# Side-chain changes in a minibinder against a predicted ester cyclase

The target was a predicted ester cyclase from *Microbacterium* sp. cf332. Its binding site lay mostly on β-strands, where aromatic and aliphatic side chains sat alongside several charged ones.

Target sequence: MHAWYADYLDACNRHDLDAIRTFIDPSVRRAHLPGGVEAWMADTVEVLDAFPDWQVRRIQLIAEDDRIAAHVRAGGTHTGAFRGIRPTRRHVNVAEFSFLRLAGGRIVEFAGTTDHAALLAQLTD

Starting binder, 67 residues: SNADFMDTIKFNIKAVLKLLEILDDDDDDEDFFYDDDDDDDDDEQMKKLLEKMLKALLEMYRMLANQ

Modelled complex:
């Protein structure tokens, strides 16, 4: 589980969209977000377009059987438009929790705190 | 499906409790030597978020256990 998650974060931190896609089940289910790998990748592209230096650091990982809970810190510099907000050049740094279930080396279920509320708060007053 | 959802609830509760324990055990001297108040506020915000998640998870667990 730890090695798998490290490989996943490495793909994310290289901004390698093709590699990131390989970690995600095409029919992934997400709590309170649209399901499917295409929706996942669209969300990823939106963040990476707005924050080209986006990086994610693992703070804590809890794993049991096929389930992972991750505490991460993610951030970057706001140099592209995001959710209708013109580039502010602000540095953002947010903590996120995510809960994953894996099957066949792919994420099949996801629930997280990445609804962008904390990120948007750092971009506005 | 109910069994899978219950297993998810149980794991998420255990994970949240463990994350809270880790944050409460953060009594290292690093906070003592630095005056970065943003880090302290961030840890407190994370604890509050985890507590909200725990409350929701326990409520869901209780509802399923009453069936």
């Amino acid at each position: 589980m730890h090695a798998w998650y490290a490989d996943y974060l490495d793909a994310c931190n290289r901004h390698d969209l093709d590699a990131i896609r390989t970690f995600i089940d095409p029919s992934v289910r997400r709590a309170h977000l649209p399901g499917g790998v295409e929706a996942w990748m669209a969300d990823t592209v939106e963040v990476l377009d707005a924050f080209p230096d986006w990086q994610v650091r693992r703070i804590q990982l809890i794993a049991e059987d096929d389930r992972i809970a991750a505490h991460v810190r993610a951030g970057g510099t706001h140099t592209g438009a995001f959710r209708g907000i013109r580039p502010t050049r602000r540095h953002v740094n947010v903590a996120e929790f995510s809960f994953l279930r894996l099957a066949g080396g792919r994420i099949v279920e996801f629930a997280g705190t990445t609804d962008h509320a904390a990120l948007l708060a750092q971009l506005t007053d | 499906s109910n069994a899978d959802f219950m297993d998810t609830i149980k794991f998420n509760i255990k994970a949240v409790l463990k994350l809270l324990e880790i944050l409460d055990d953060d009594d290292d001297d690093e906070d003592f030597f630095y005056d970065d108040d943003d880090d302290d506020d961030d840890d407190e915000q994370m604890k509050k978020l985890l507590e909200k998640m725990l409350k929701a998870l326990l409520e869901m667990y209780r509802m399923l256990a009453n069936q």

Helix 1 of the binder ran across target residues Q60, I62, E64, R67 and F99, while helix 3 covered F97 and reached R73. All structures and effects on binding described here were computed, not measured. Each variant was built on and compared with the baseline, the best design up to that point.

## F11H

F11H was predicted to weaken binding sharply. In helix 1, the phenylalanine had rested against target residues I62, E64, R67, I68 and A69; with histidine, the binder could not be placed reliably. A smaller, more polar ring probably suited this patch poorly.

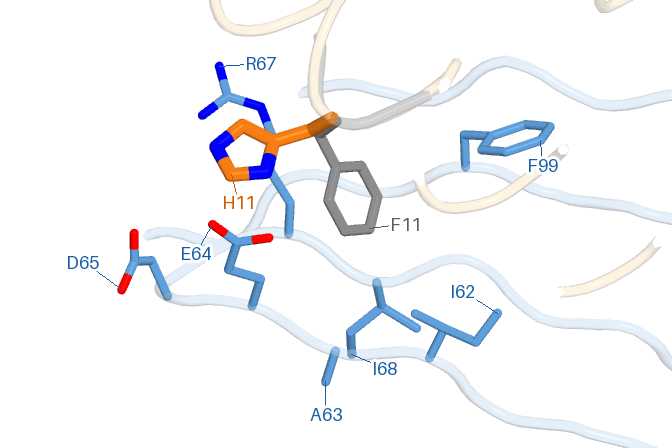
F11H laid onto the baseline pose, with the old side chain gray, the new one orange and target residues, including I62, E64 and R67, blue. The close-ups each come from a single predicted structure, whose polar contacts are dashed; only those that persist from model to model count as bonds in the text.

## L19I and D42E

Predicted affinity fell steeply when L19I and D42E were combined. Binder L19 in helix 1 had touched the target's Q60, I62 and F97, and D42 in helix 3 had formed a salt bridge with target R73. No dependable pose emerged, and the effects of isoleucine's branching and glutamate's extra length could not be separated.

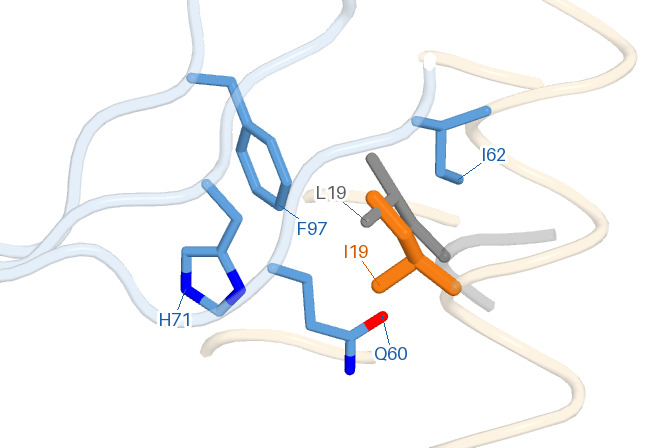
L19I beside target Q60, I62, H71 and F97.

## L50W

L50W brought a large drop in predicted affinity. This helix 3 leucine had lain against target F97, and the variant had no convincing binding mode. The indole may have been too bulky for the space.

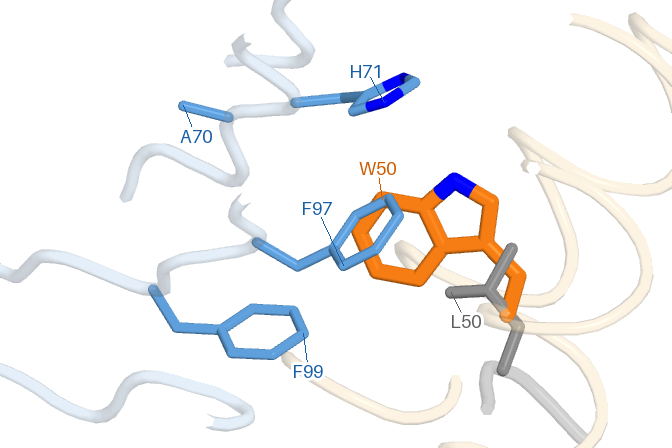
L50W with target A70, H71, F97 and F99.

## M46T

M46T left predicted affinity about the same and was not kept. The shorter side chain in helix 3 lost target A95 but still touched F97, which binder M53 now also reached. Methionine's full length appeared dispensable.

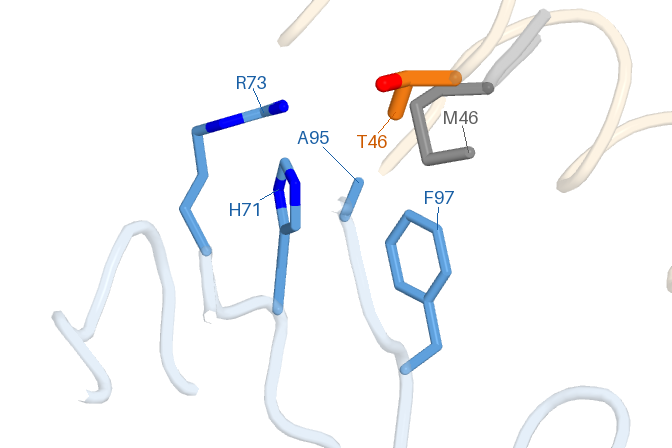
M46T near target H71, R73, A95 and F97.

## L50Q

With L50Q, binding was predicted to be much weaker. Glutamine is close to leucine in size, but it put a polar amide where hydrocarbon had met target F97, and the binder's placement became uncertain. Together with L50W, this suggested a need for both moderate size and nonpolar character.

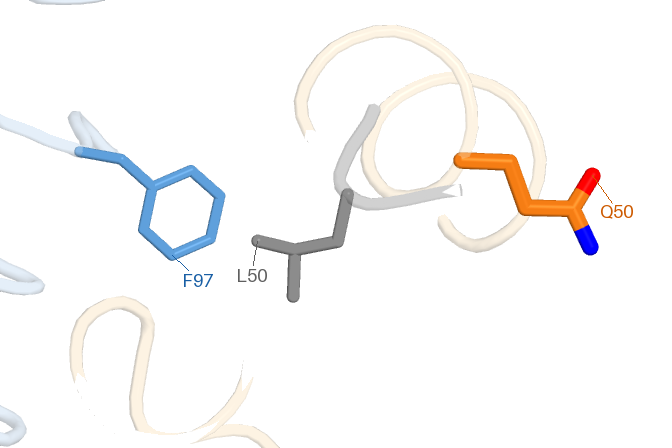
L50Q laid onto the baseline pose beside target F97.

## F11A

Predicted affinity fell far below the baseline with F11A. A methyl group replaced the ring that had spanned the target from I62 to A69, and no trustworthy pose remained. As with histidine, the likely cost was the loss of broad hydrophobic packing.

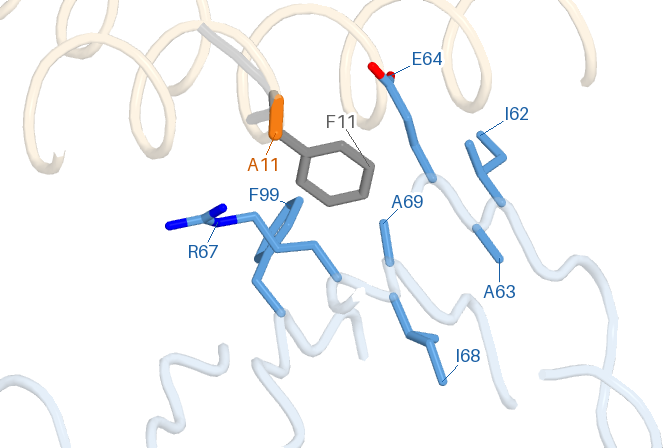
F11A laid onto the baseline pose near target I62, E64, R67 and A69.

## V16W

V16W was predicted to weaken binding greatly. Valine had made a compact contact from helix 1 to target F99. Tryptophan may have crowded that junction, though the modelled complex was too uncertain to show it.

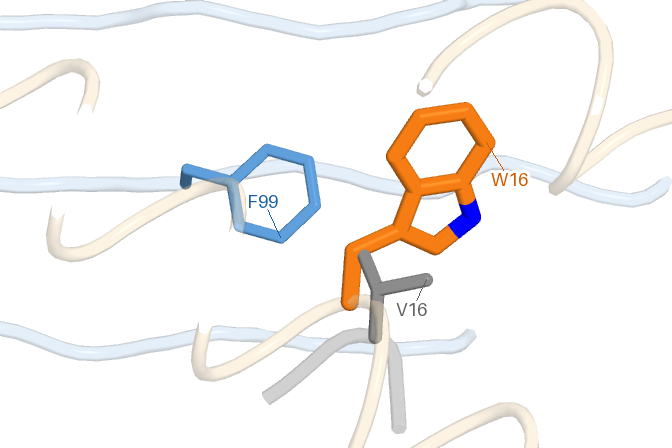
V16W next to target F99.

## L49M

L49M made little difference to predicted affinity, so leucine stayed. Methionine preserved this helix 3 position's contacts with target F97 and T113, while binder M46 picked up target H71. Either flexible or branched nonpolar packing seemed adequate here.

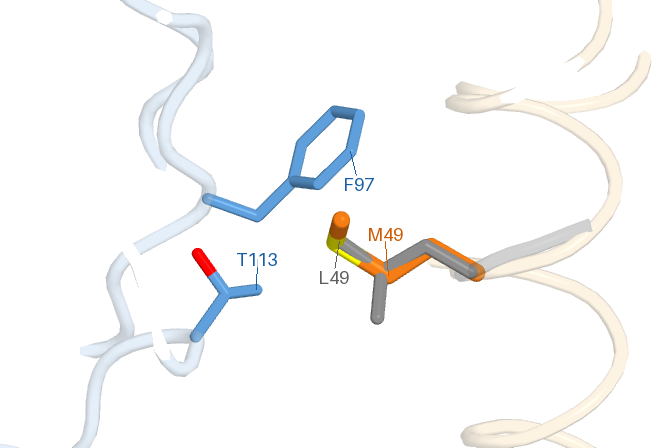
L49M with target F97 and T113.

## T8Q

Predicted affinity fell with T8Q. The helix 1 threonine had hydrogen-bonded to target R67, and the variant could not be positioned with confidence. Glutamine can also form hydrogen bonds, but its longer reach may have spoiled the geometry.

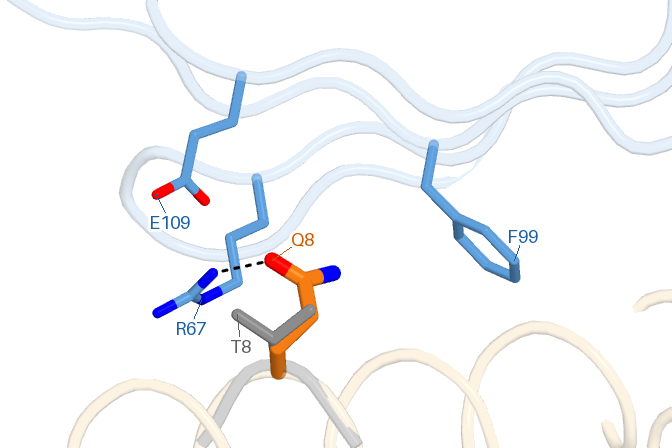
T8Q near target R67, F99 and E109.

## D7G

D7G was predicted to leave binding essentially unchanged and was set aside. Aspartate and glycine alike only grazed target R67 from helix 1, so there was apparently little interaction to lose.

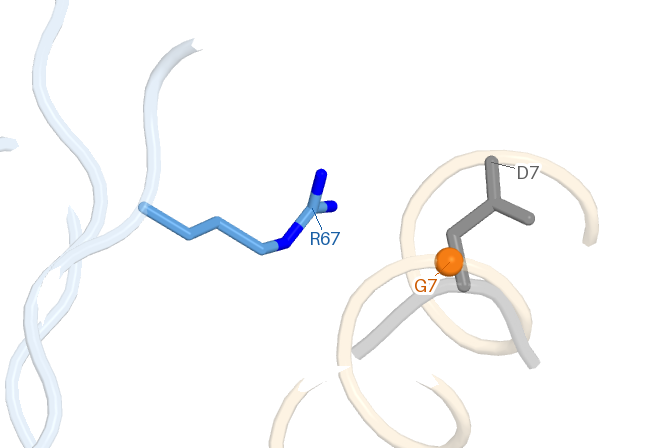
D7G beside target R67.

## K14R

K14R was predicted to strengthen binding and entered the baseline. Both side chains formed a salt bridge from helix 1 to target E64. Arginine's guanidinium group may have engaged the carboxylate with better geometry, although the contacts alone did not explain the gain.

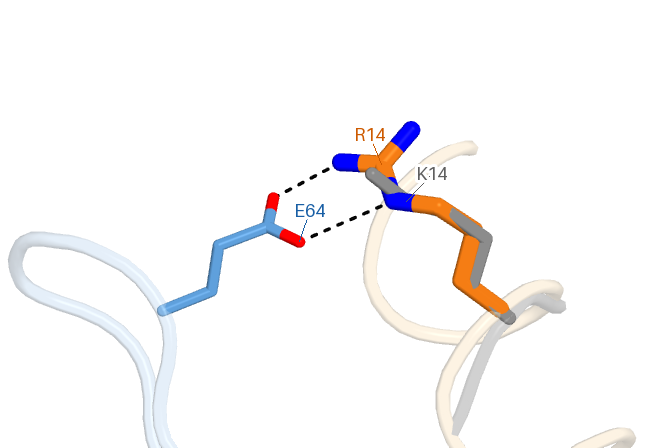
K14R and target E64.

## L19F

Predicted affinity rose with L19F, which was carried forward alongside K14R. Phenylalanine retained leucine's contacts with target Q60, I62 and F97 and added A69, A70, H71 and F99. The larger, flat side chain probably filled space over the strands that leucine had left open.

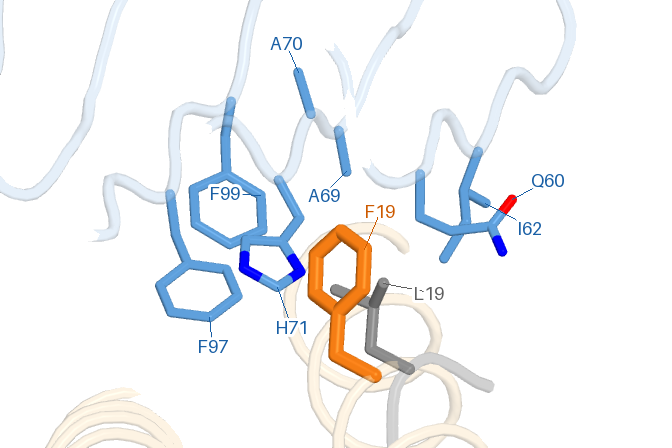
L19F among target Q60, I62, A69, A70, H71, F97 and F99.

## Q45E

Predicted affinity held roughly level with Q45E, and glutamine was retained. Neither residue made a consistent target contact from helix 3 in this background, which may explain why the added charge mattered so little.

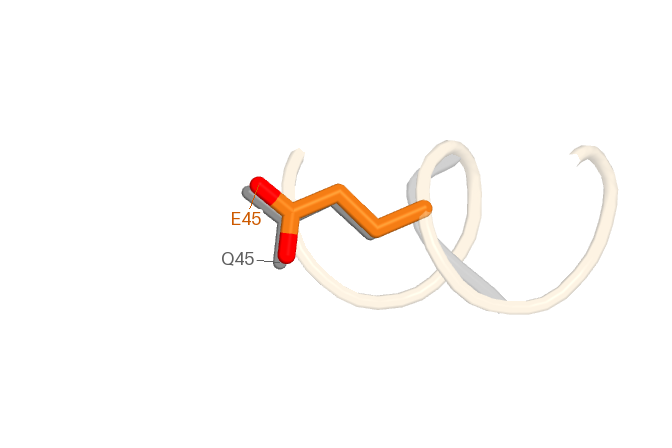
Q45E, with no target residue close enough to be drawn.

## R14Q and L50R

Together, R14Q and L50R were predicted to weaken binding severely. One change removed the charge paired with target E64, and the other introduced a charge where leucine had met target F97. No reliable pose resulted. The earlier substitutions at binder L50 made L50R a plausible culprit, but either change could have contributed.

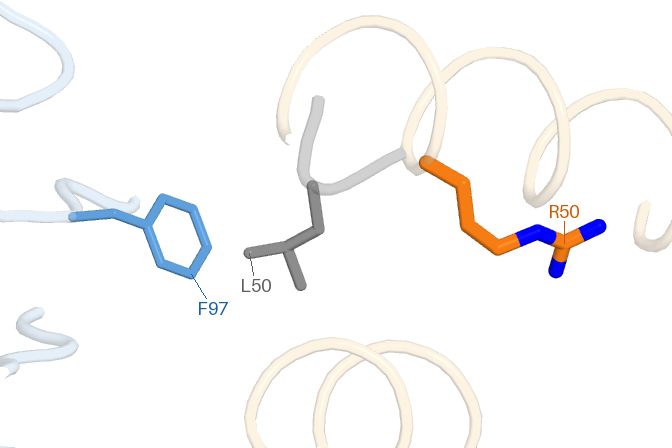
L50R next to target F97.

## N12V

N12V lowered predicted affinity by a wide margin. Yet valine still touched target F99 from helix 1, as asparagine had, and binder D4 gained salt bridges to target R67 and R101. The contacts did not account for the loss; a β-branched residue may have fitted this part of the helix poorly.

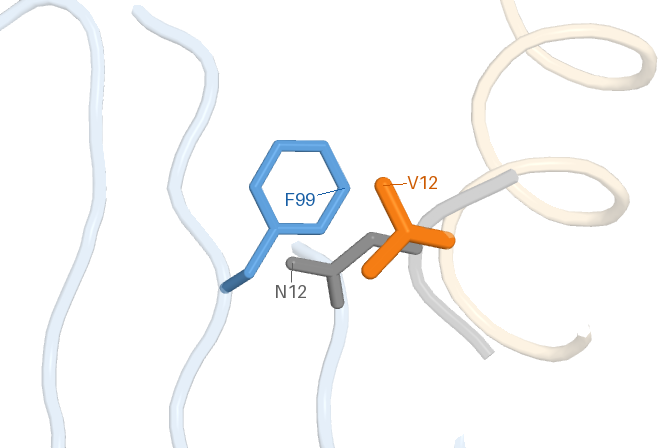
N12V beside target F99.

## D42Q

Binding was predicted to weaken with D42Q. The salt bridge to target R73 gave way to hydrogen bonds with R73 and the backbone of target N93. These neutral interactions apparently did not make up for the lost charge pairing.

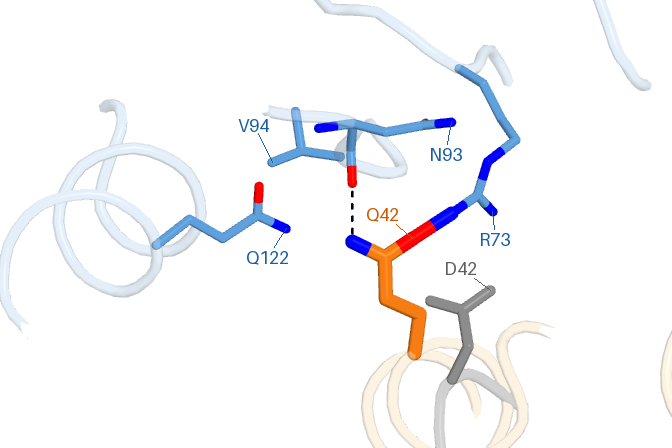
D42Q with target R73, N93, V94 and Q122.

## F19S

F19S sent predicted affinity down sharply. The ring's broad contact with the target, including I62, H71, F97 and F99, was beyond the reach of a small polar serine, and the binder had no well-defined placement. This supported the reading of F19 as a hydrophobic anchor.

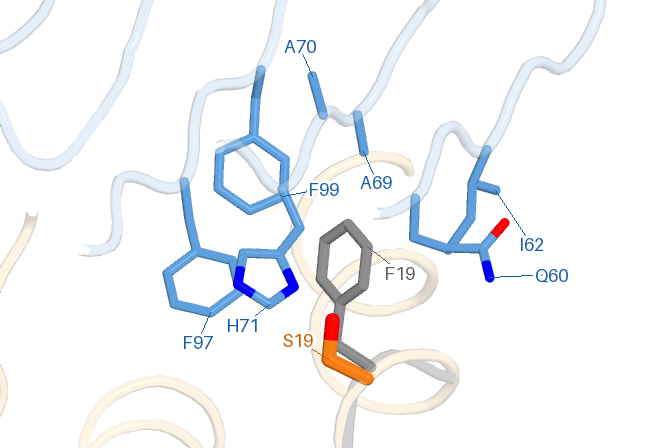
F19S laid onto the baseline pose near target I62, H71, F97 and F99.

## I22S and M46A

Pairing I22S with M46A raised predicted affinity, and both joined the baseline. In helix 1, serine hydrogen-bonded to target Q60, which isoleucine had simply leaned against. In helix 3, alanine kept target F97 but gave up A95.

Elsewhere, binder D4 gained salt bridges to target R67 and R101 while approaching the like-charged E109, and binder F19 lost target F99. A polar partner for Q60 may have helped, but neither change was tested alone. The D4 bridges had also appeared with N12V, so they were no guarantee of improvement.

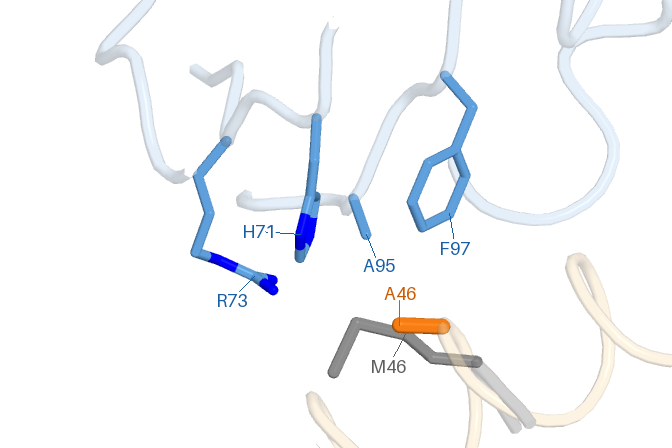
M46A near target H71, R73, A95 and F97.

## N12M and A46I

N12M with A46I produced no clear shift in predicted affinity, and neither was adopted. Methionine maintained the contact with target F99, isoleucine reached A95 as well as F97, and binder F19 regained target F99. Against that, binder D42 lost its packing against target R73. Binder Q45, which in this baseline hydrogen-bonded to the backbone of target A95 and touched A118, lost both interactions. The gains and losses may have cancelled.

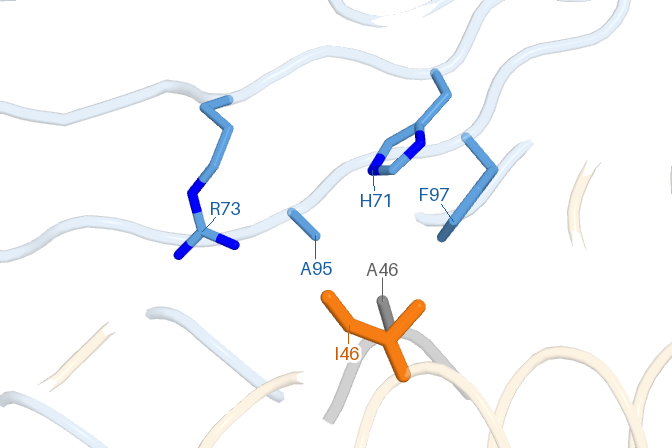
A46I with target H71, R73, A95 and F97.

## The final design: K14R, L19F, I22S and M46A

The best design carried these four changes. It was predicted to bind far more strongly than the starting binder, and its interface was modelled with confidence.

Final sequence: SNADFMDTIKFNIRAVLKFLESLDDDDDDEDFFYDDDDDDDDDEQAKKLLEKMLKALLEMYRMLANQ

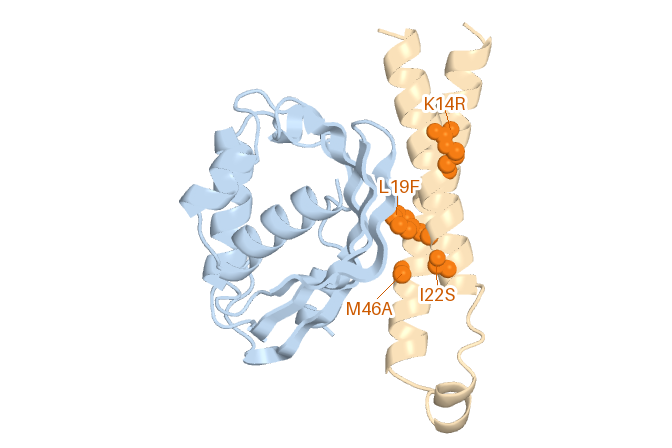
The final complex, with the target pale blue, the binder pale orange and the side chains that differ from the start as orange spheres.

## What this target wants from a binder

The predictions favored a hydrophobic center, with phenylalanine at binder positions 11 and 19 covering the target strands around I62 and A69, and leucine at 50 against target F97. Compact valine was preferred to tryptophan at 16, beside target F99. Position 49 accepted leucine or methionine, and 46 tolerated smaller side chains.

Around that center, they favored complementary polar groups: arginine at 14 for target E64, aspartate at 42 for target R73, and threonine at 8 for target R67. Serine at 22, facing target Q60, was supported only in combination with alanine at 46.

The predictions argued against smaller or more polar residues at 11 and 19, bulky or polar ones at 50, valine at 12, and glutamine at 8 or 42. Extra bulk paid off at 19, where there appeared to be room, but tryptophan was costly at both 16 and 50.